# Shaping an antibody Fv against Imm1

A tryptophan sits on one of the β-strands of Imm1, an immunity protein from Comamonadaceae. Its broad aromatic ring belongs to a site that mixes nonpolar side chains with many acidic ones.

Target sequence: MITFDFNGESQLVTSTESMRRLLSRYDETPEFELWAIFSYGPSLCMLRNGGHALLMYLRQEGDSGFSSRSGADCETTVEYRLANGQRDEYPLAWCIDVKQCYEAFAFFFENAGAKLESISWKED

Starting antibody Fv: VH: EVQLVQSGAEVKKPGESLKISCKGSGYKFTLLSIGWVRQMPGKGLEWMGIIRPRSGDTRYSPSFQGQVTISADKSITTAYLQWSSLKASDTAMYYCARIKYHLGRILDYWGQGTLVTVSS VL: DIVMTQTPLSSPVTLGQPASISCRSSQSLLHPARFNFLSWLQQRPGQPPRLLIYKASNRASGVPDRFSGSGAGTDFTLKISRVEAEDVGVYYCMQTYQYPYTFGGGTKVEIK

Folding the sequences together gives this model.
């Protein structure tokens, strides 16, 4: 079973069609925290602020996880708003294309929680 | 190697000003936040506040709002904790800590501490 | 503010025996992805705090495997499977779920 949690609001997702419809709807919101969560096993997180987005992947409950990298060597940060209203800064170097983030979610849903390996990941 | 090196111990009188420092090295200083923690003699840890060095943005715990000033100079990778007029009750050990950008804020590296003694 | 309550306040332990420290938060620290915004810190005598455990159960780099964290939501436990002389000190739980961040009152571990 997989649940999408969008800004703290959970929804069970049972089909590719409903998954893609939800992602299209979420895209209308410029700033969010989104999770795809298996009942047991991996979870995938997207933080978004406008044109900036990043991913974090957890193999299981309590995992230290992986985070995305664009390859940029930059000292700039981007602020993201978490579901509980807390604001955190993350390196711009973690940002990847918003479209790639949604592709990673679709891949995760369709492939039993697998990490999309075309994205550059660093274990935390 | 990540290090947070704090300025040395201070002995002050009530009413004097003080600025103590926390210099970060071994990482890109502007990418992570710095928090300050107070430990009064024989007591536990108290969160004071946080600074984002790139923007200079600060956020204080309510009990410390207006009592201290947190600042940073990113050109020398240093965060500061400052009092305009010290009180005897400011006698404590003060720690800085780095906040890692993983989900949740994780204080993964700590400075060695700066002992501030305020007495007449 | 989230109140963090630790028990016991003092835990005298025979060398080589286990120690167990409890931390309770006034509200849930659980994220929907089933991780918790709970860290454990160790402060050895005369030293700064050191991160031991983050996200309730993850050991920080260089922390021996005799330290383990468990729990979820509002109830958390730090265990030391076999206390060594170097484990003497004060242990704090800390929440980073929401601002202001708060600490437990501390638990002193000592050799009896």
């Amino acid at each position: 079973m997989i649940t999408f949690d969008f800004n703290g609001e959970s929804q069970l997702v049972t089909s590719t069609e409903s998954m893609r419809r939800l992602l299209s709807r979420y895209d209308e919101t410029p700033e969010f925290e989104l999770w795809a969560i298996f009942s047991y096993g991996p979870s995938l997180c997207m933080l978004r602020n406008g044109g900036h987005a990043l991913l974090m992947y957890l193999r299981q409950e309590g995992d230290s996880g992986f985070s995305s990298r664009s390859g940029a060597d930059c000292e700039t940060t981007v602020e993201y708003r978490l579901a509980n209203g807390q604001r955190d800064e993350y390196p711009l170097a973690w940002c990847i294309d918003v479209k790639q983030c949604y592709e990673a979610f679709a891949f995760f849903f369709e492939n039993a929680g697998a990490k999309l390996e075309s994205i550059s990941w660093k274990e935390d | 190697e990540v290090q947070l090196v704090q300025s040395g111990a201070e002995v002050k009188k009530p009413g004097e000003s003080l600025k103590i420092s926390c210099k970060g090295s071994g990482y890109k200083f502007t990418l992570l936040s710095i928090g300050w923690v107070r430990q009064m003699p024989g007591k536990g840890l108290e969160w004071m506040g946080i600074i984002r060095p790139r923007s200079g943005d600060t956020r204080y715990s309510p009990s410390f709002q207006g009592q201290v000033t947190i600042s940073a100079d990113k050109s020398i990778t240093t965060a500061y904790l400052q009092w305009s007029s010290l009180k005897a009750s400011d006698t404590a050990m003060y720690y800085c800590a780095r906040i890692k950008y993983h989900l949740g804020r994780i204080l993964d590296y700590w400075g060695q501490g700066t002992l501030v003694t305020v007495s007449s | 503010d989230i109140v963090m309550t630790q028990t016991p306040l003092s835990s005298p332990v025979t060398l080589g025996q286990p120690a167990s420290i409890s931390c309770r938060s006034s509200q849930s620290l659980l994220h929907p992805a089933r991780f918790n915004f709970l860290s454990w810190l160790q402060q050895r005598p005369g030293q700064p705090p050191r991160l031991l455990i983050y996200k309730a159960s993850n050991r920080a780099s260089g922390v021996p495997d005799r330290f383990s964290g468990s729990g979820a939501g509002t109830d958390f436990t730090l265990k030391i499977s076999r206390v060594e002389a170097e484990d003497v000190g004060v242990y704090y739980c800390m929440q980073t779920y929401q601002y202001p961040y708060t600490f437990g009152g501390g638990t002193k571990v000592e050799i009896k």

All structures and outcomes here are computed, so each change in binding is a prediction rather than a measurement. Numbering is sequential along each chain. Each variant is built from and compared with the running best, initially the starting design.

## Heavy-chain R52D and L103Y

Heavy-chain R52, in CDR-H2, reverses its charge, and L103, in CDR-H3, becomes aromatic. The starting design has no reliable placement on the target, so neither has assignable contacts. The pair is predicted to be deleterious and is dropped. The variant's placement is also uncertain, and neither mutation can be singled out.

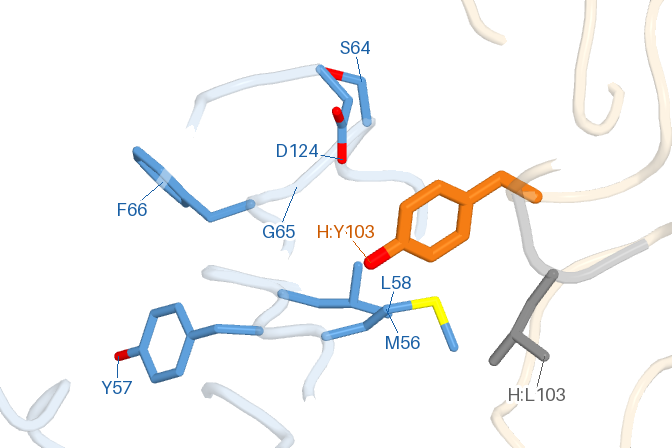
Heavy-chain L103Y, with the old side chain gray, the new one orange, and target residues including M56, L58 and D124 blue. Each close-up shows one of several predicted models, with close polar atoms joined by dashes; the text goes by what most predictions agree on, which may be fewer bonds.

## Heavy-chain L31I and light-chain A33R

A CDR-H1 leucine becomes its β-branched isomer, and a CDR-L1 alanine becomes long and cationic. Neither original residue has known partners. The prediction is neutral, and the starting design stays. No dependable pose emerges to explain the result.

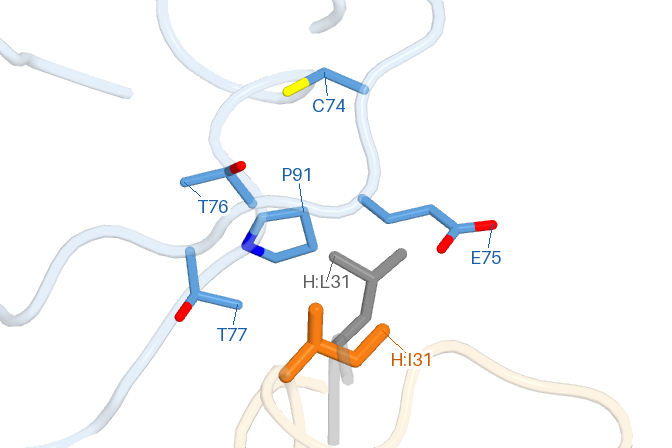
Heavy-chain L31I with target C74, E75 and P91.

## Heavy-chain L103K and light-chain K55F

These mutations add a positive charge to CDR-H3 and remove one from CDR-L2, at positions with unresolved contacts. The variant comes out behind in the prediction and is set aside. Its docking remains uncertain, leaving the cause open.

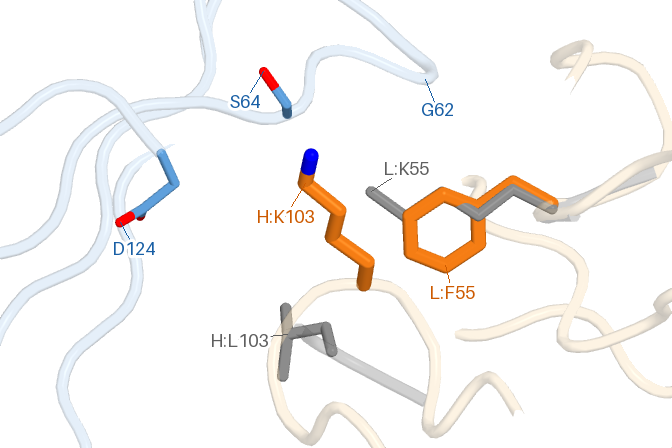
Heavy-chain L103K and light-chain K55F, with the old binder overlaid on the new pose beside target G62, S64 and D124.

## Heavy-chain K28I

Heavy-chain K28, a CDR-H1 lysine with no established partner, becomes a nonpolar isoleucine. The mutation is predicted to be neutral and is not kept. Removing this charge does not settle the pose.

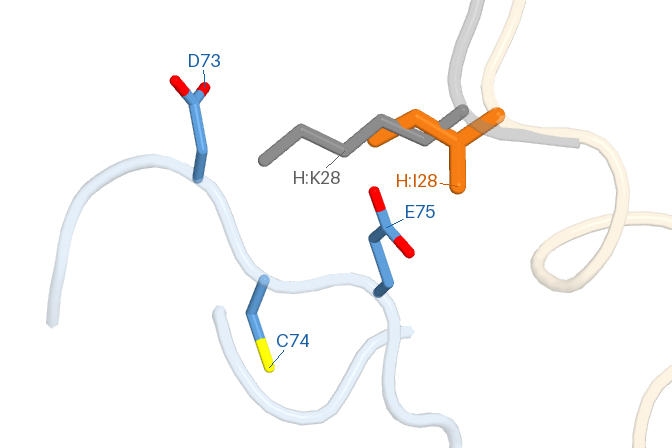
Heavy-chain K28I with target D73, C74 and E75.

## Heavy-chain R52L and light-chain H31D

Leucine replaces the CDR-H2 arginine and aspartate replaces a CDR-L1 histidine, both of undetermined contacts. In the prediction, the pair falls behind the running best. There is again no trustworthy pose. Both variants lacking heavy-chain R52 lose ground, hinting that its charge suits this acidic site, but each carries a second mutation.

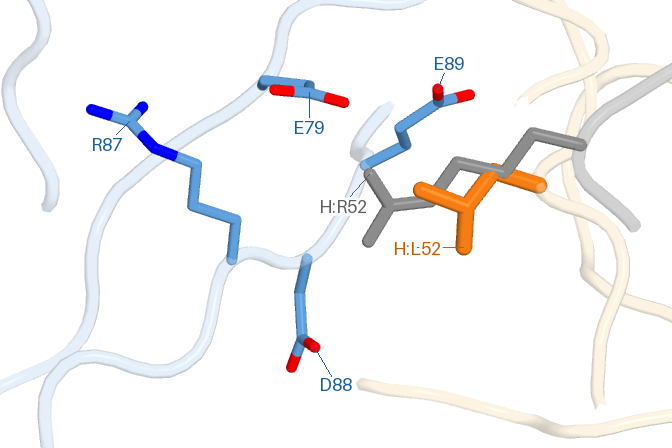
Heavy-chain R52L with target E79, R87, D88 and E89.

## Light-chain A33V

Light-chain A33, still without defined neighbors, grows into a valine. The variant comes out level in the prediction and is not retained. The complex stays too uncertain to show where the extra bulk goes.

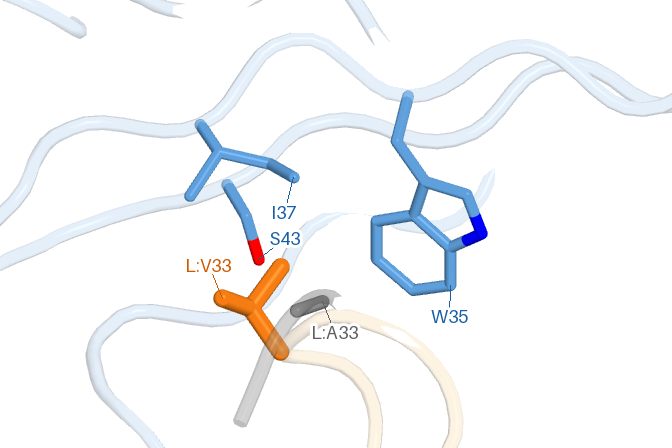
Light-chain A33V with target W35, I37 and S43.

## Heavy-chain L31Y

Tyrosine brings a ring and a hydroxyl to heavy-chain position 31, where leucine has no assigned contacts. The predicted effect is neutral, so leucine stays. The tyrosine hydrogen-bonds to the backbone of target C74 and rests against C74, E75 and P91. Plausible contacts alone evidently do not ensure a better design.

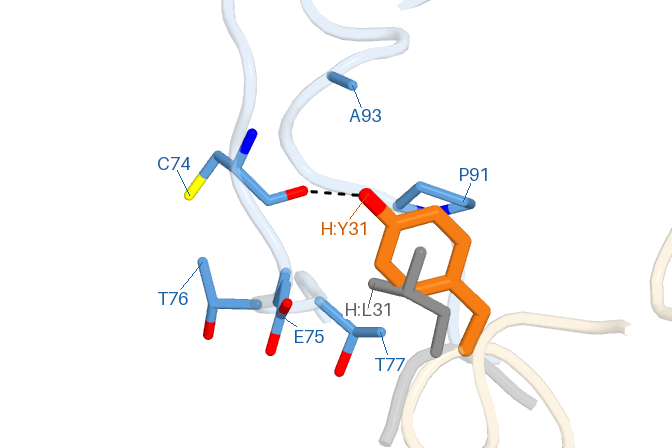
Heavy-chain L31Y with target C74, E75 and P91.

## Heavy-chain L32H

Heavy-chain L32, another CDR-H1 leucine of unknown contacts, becomes a polar histidine. This mutation is predicted to be beneficial, and the variant becomes the running best. Interface contacts can now be read, yet H32 itself makes no consistent contact with the target. Its effect may be indirect, perhaps through loop shape.

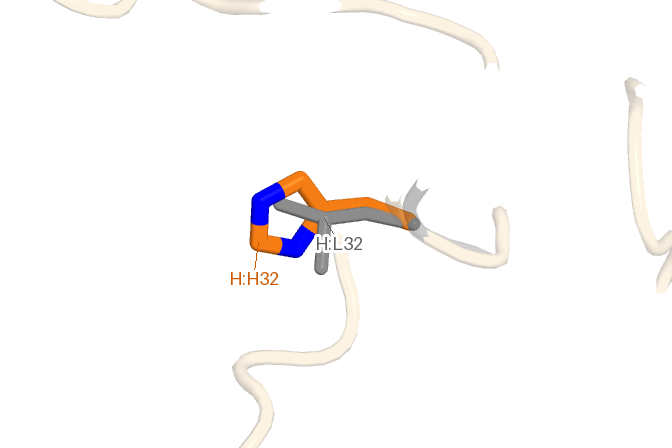
Heavy-chain L32H, with no target residue near enough to draw.

## Heavy-chain Y101G and R105P

In CDR-H3, glycine replaces Y101, which lies against target Y90, and proline replaces R105, which forms a salt bridge with target D88. The combination is predicted to be strongly deleterious and is discarded. The reliable pose disappears. Lost side-chain contacts or altered backbone flexibility could be responsible, and this variant cannot separate the mutations.

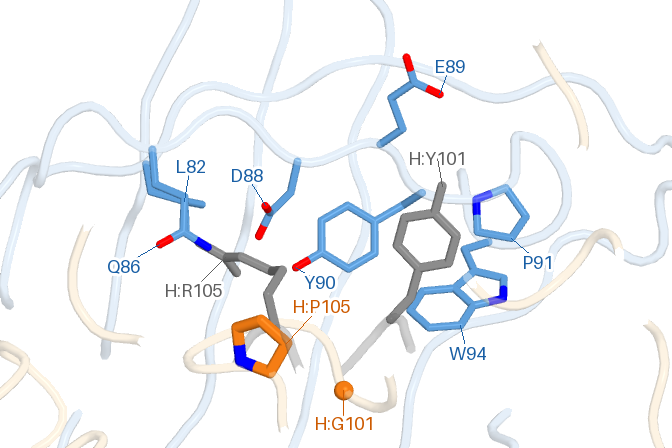
Heavy-chain Y101G and R105P with target Q86, D88, E89 and Y90.

## Light-chain A33Y

Light-chain A33, whose methyl group meets the target tryptophan W35, becomes tyrosine. The variant comes out behind in the prediction, so alanine remains.

The tyrosine contacts target E33 and W35. Light-chain R34 trades a hydrogen bond to the target S39 backbone for contact with S43, and light-chain K55 gains a bond to the target S64 backbone. These shifts suggest that the ring is too large to fit without rearranging its neighbors, whereas valine and flexible arginine were tried only in the poorly placed starting design.

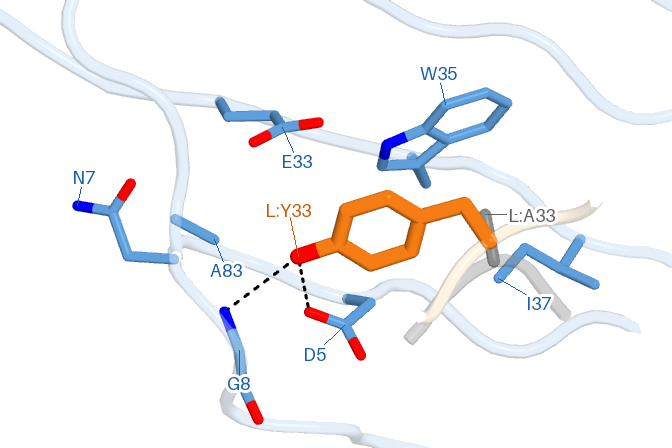
Light-chain A33Y with target E33, W35 and I37.

## Heavy-chain R105P and light-chain N58I

Proline replaces heavy-chain R105, the salt-bridge partner of target D88, while isoleucine replaces light-chain N58, which grazes target G62 from CDR-L2. The variant comes out far ahead in the prediction, and both mutations join the running best.

Heavy-chain P105 only brushes target Q86, but the neighboring G104 backbone now hydrogen-bonds to target D88. Light-chain I58 settles against target G62, and light-chain F37 against target L82. Heavy-chain R54 and light-chain P32 and R34 lose contacts with target T76, D5 and the F38 backbone, respectively.

Proline may hold CDR-H3 in a useful shape while isoleucine improves the fit, though neither earns sole credit. Since proline is acceptable here, heavy-chain Y101G becomes the likelier cause of the earlier large loss.

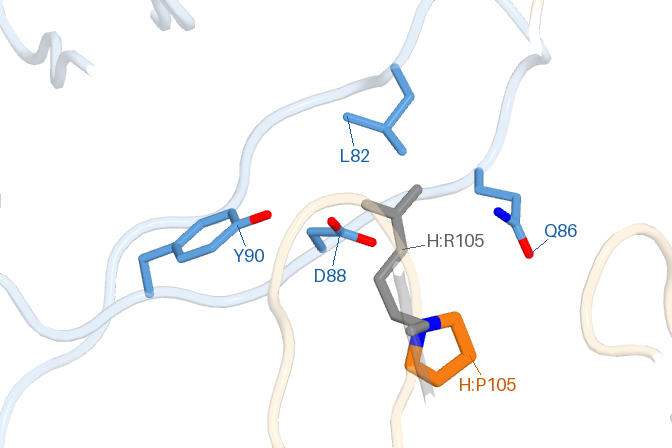
Heavy-chain R105P with target L82, Q86, D88 and Y90.

## Heavy-chain R54S and light-chain R34N

Two arginines become shorter and uncharged: heavy-chain R54, which skims target E75 and T76 from CDR-H2, and light-chain R34, which forms a salt bridge with target E61 from CDR-L1. The pair is predicted to be neutral and is not adopted.

Heavy-chain S54 lightly touches target T77 and E89, light-chain N34 hydrogen-bonds to target E61, and heavy-chain H102 gains a bond to the target S64 backbone. The new bonds may offset the lost charge pair.

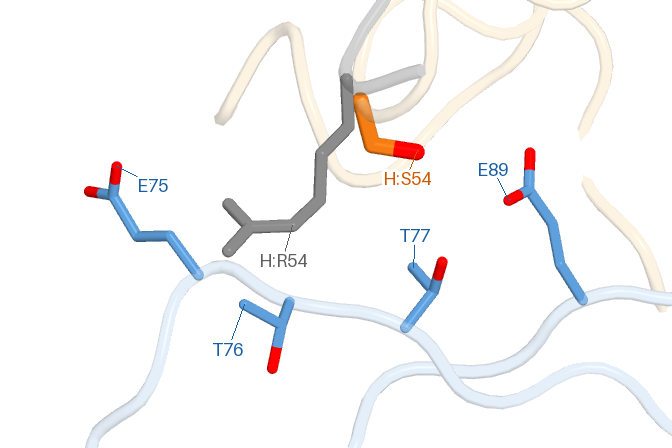
Heavy-chain R54S with target E75, T76, T77 and E89.

## Light-chain R34N

Here light-chain R34 alone becomes asparagine, giving up its salt bridge to target E61. The prediction shows essentially no change, and the running best stands. N34 makes only glancing contact with E61, while heavy-chain R54 meets target T76 and the light-chain T96 backbone bonds to target Q86. The salt bridge appears dispensable, as charge pairs exposed to water often are.

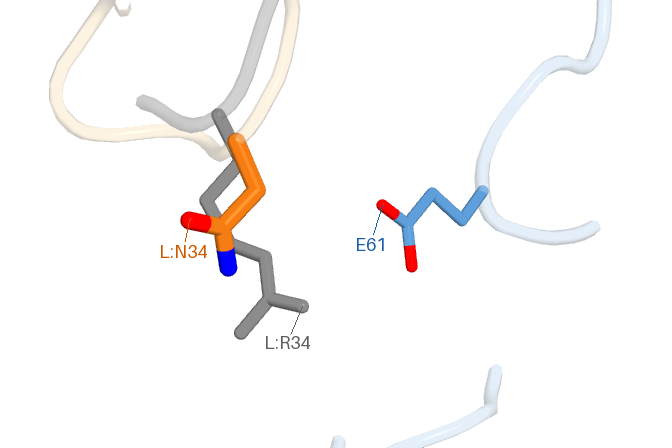
Light-chain R34N with target E61.

## Heavy-chain R54S and H102Q

Serine again replaces heavy-chain R54 at the fringe of target E75 and T76. Glutamine replaces H102 of CDR-H3, which contacts target M56 and D124 and hydrogen-bonds to the latter. The variant draws level in the prediction and is not kept.

S54 grazes target T77 and E89. Q102 still touches target D124 and bonds to the S64 backbone, while the light-chain T96 backbone bonds to target Q86. One set of polar contacts seems to substitute for another.

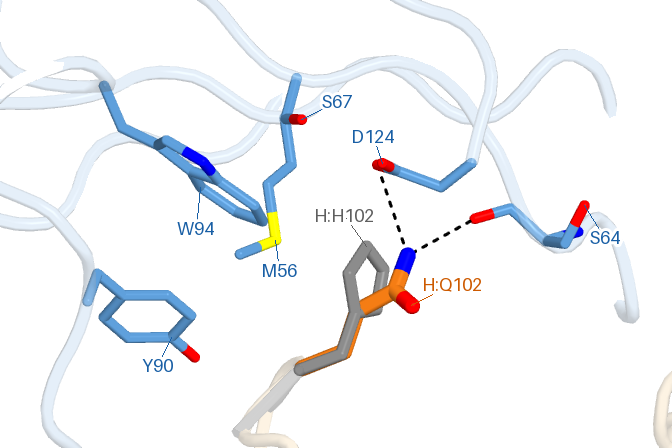
Heavy-chain H102Q with target M56, S64, W94 and D124.

## Light-chain R34N and F35I

In CDR-L1, asparagine replaces R34, the partner of target E61, and isoleucine replaces F35, which leans on target W35. Together they are predicted to be beneficial, and both enter the running best.

N34 lies against target E61 and hydrogen-bonds to it, and I35 keeps the tryptophan contact. Light-chain H31 and P32 gain contacts with target A83 and D5, respectively, and heavy-chain R54 with target T76. Because R34N alone is neutral, the gain points to F35I, at least alongside N34. The smaller side chain may let the loop sit more snugly around the tryptophan.

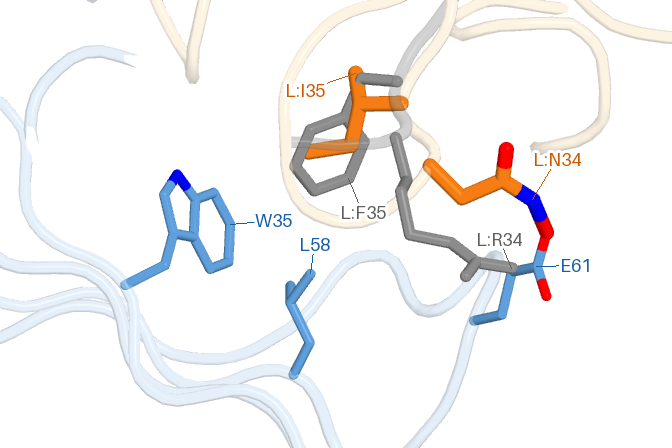
Light-chain R34N and F35I with target W35, L58 and E61.

## Heavy-chain Y101I and light-chain Y97L

Both tyrosines become aliphatic. Heavy-chain Y101 lies along target D88, E89 and Y90, while light-chain Y97, in CDR-L3, touches target N84 and bonds through its own backbone to N84 and Q86. The prediction puts this variant far behind, and both tyrosines stay. No dependable pose remains. The flat rings may brace the interface, although their separate contributions are unresolved.

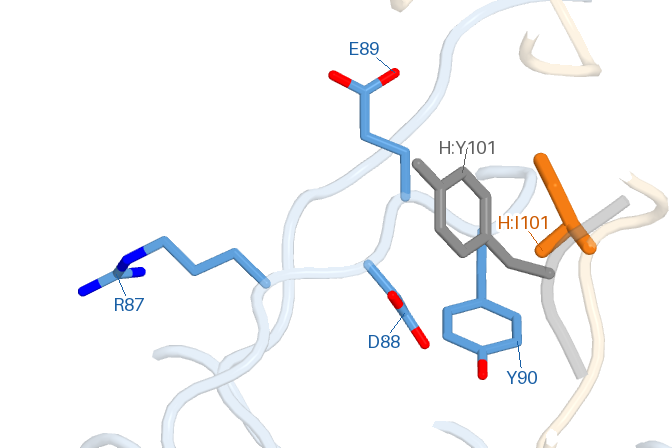
Heavy-chain Y101I with target R87, D88, E89 and Y90.

## Heavy-chain Y101R and light-chain H31M

Arginine replaces heavy-chain Y101 along target D88 to Y90. Methionine replaces light-chain H31, which hydrogen-bonds to target E33 and contacts E33, L82 and A83. The pair is predicted to be deleterious and is dropped.

R101 covers the same strand and adds a salt bridge to target D88. Heavy-chain P105 gains contact with target Q86, but G104 loses its backbone bond to target D88. M31 touches target A83 and N84, with no bond to E33. The new charge pair probably fails to repay the lost hydrogen bonds, though either mutation could cause the decline.

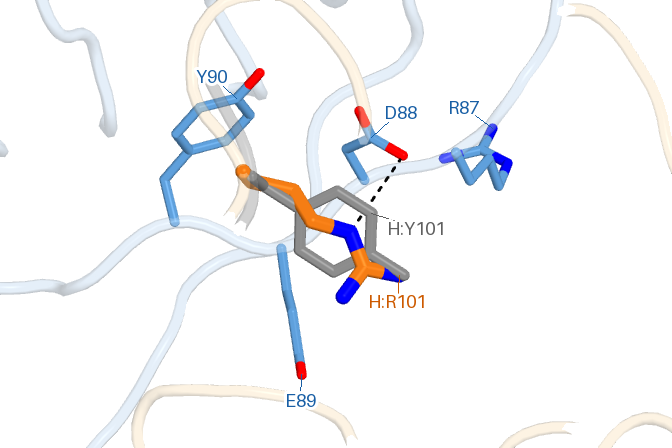
Heavy-chain Y101R with target R87, D88, E89 and Y90.

## Heavy-chain L32H and R105P with light-chain R34N, F35I and N58I

The overall best design carries these five mutations. It comes out far ahead of the start in the prediction and has a confidently modelled interface.

Final sequence: VH: EVQLVQSGAEVKKPGESLKISCKGSGYKFTLHSIGWVRQMPGKGLEWMGIIRPRSGDTRYSPSFQGQVTISADKSITTAYLQWSSLKASDTAMYYCARIKYHLGPILDYWGQGTLVTVSS VL: DIVMTQTPLSSPVTLGQPASISCRSSQSLLHPANINFLSWLQQRPGQPPRLLIYKASIRASGVPDRFSGSGAGTDFTLKISRVEAEDVGVYYCMQTYQYPYTFGGGTKVEIK

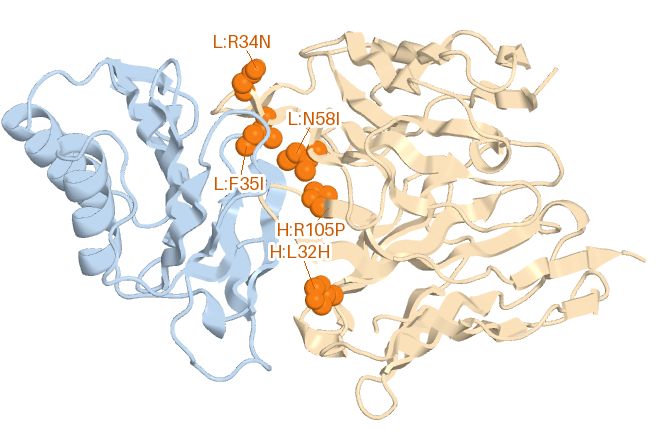
The final complex, with the target pale blue, the binder pale orange, and side chains that differ from the start as orange spheres.

The predictions favor a binder that meets target residues 84 to 90 with its own backbone. Heavy-chain L103 and G104 hydrogen-bond to target Y90 and D88, respectively, light-chain T96 to Q86, and light-chain Y97 to N84 and Q86. Tyrosines at heavy-chain 101 and light-chain 97 lie against this stretch, and heavy-chain R52 supplies a positive charge for target E79 and E89.

Around target W35, they favor modest nonpolar side chains: light-chain P32, A33 and I35, with heavy-chain L103. Hydrogen-bonding side chains suit the site's other acids, with light-chain H31 at target E33, light-chain N34 at E61, and heavy-chain H102 at D124. Histidine at heavy-chain 32 is favored despite lacking a lasting contact, as is heavy-chain P105 paired with light-chain I58.

The predictions disfavor tyrosine at light-chain 33 and every variant replacing heavy-chain R52, Y101 or L103 or light-chain H31 or Y97, although those replacements were all tried in pairs. On this acidic site, they favor close fit and preserved hydrogen bonds over simply adding salt bridges.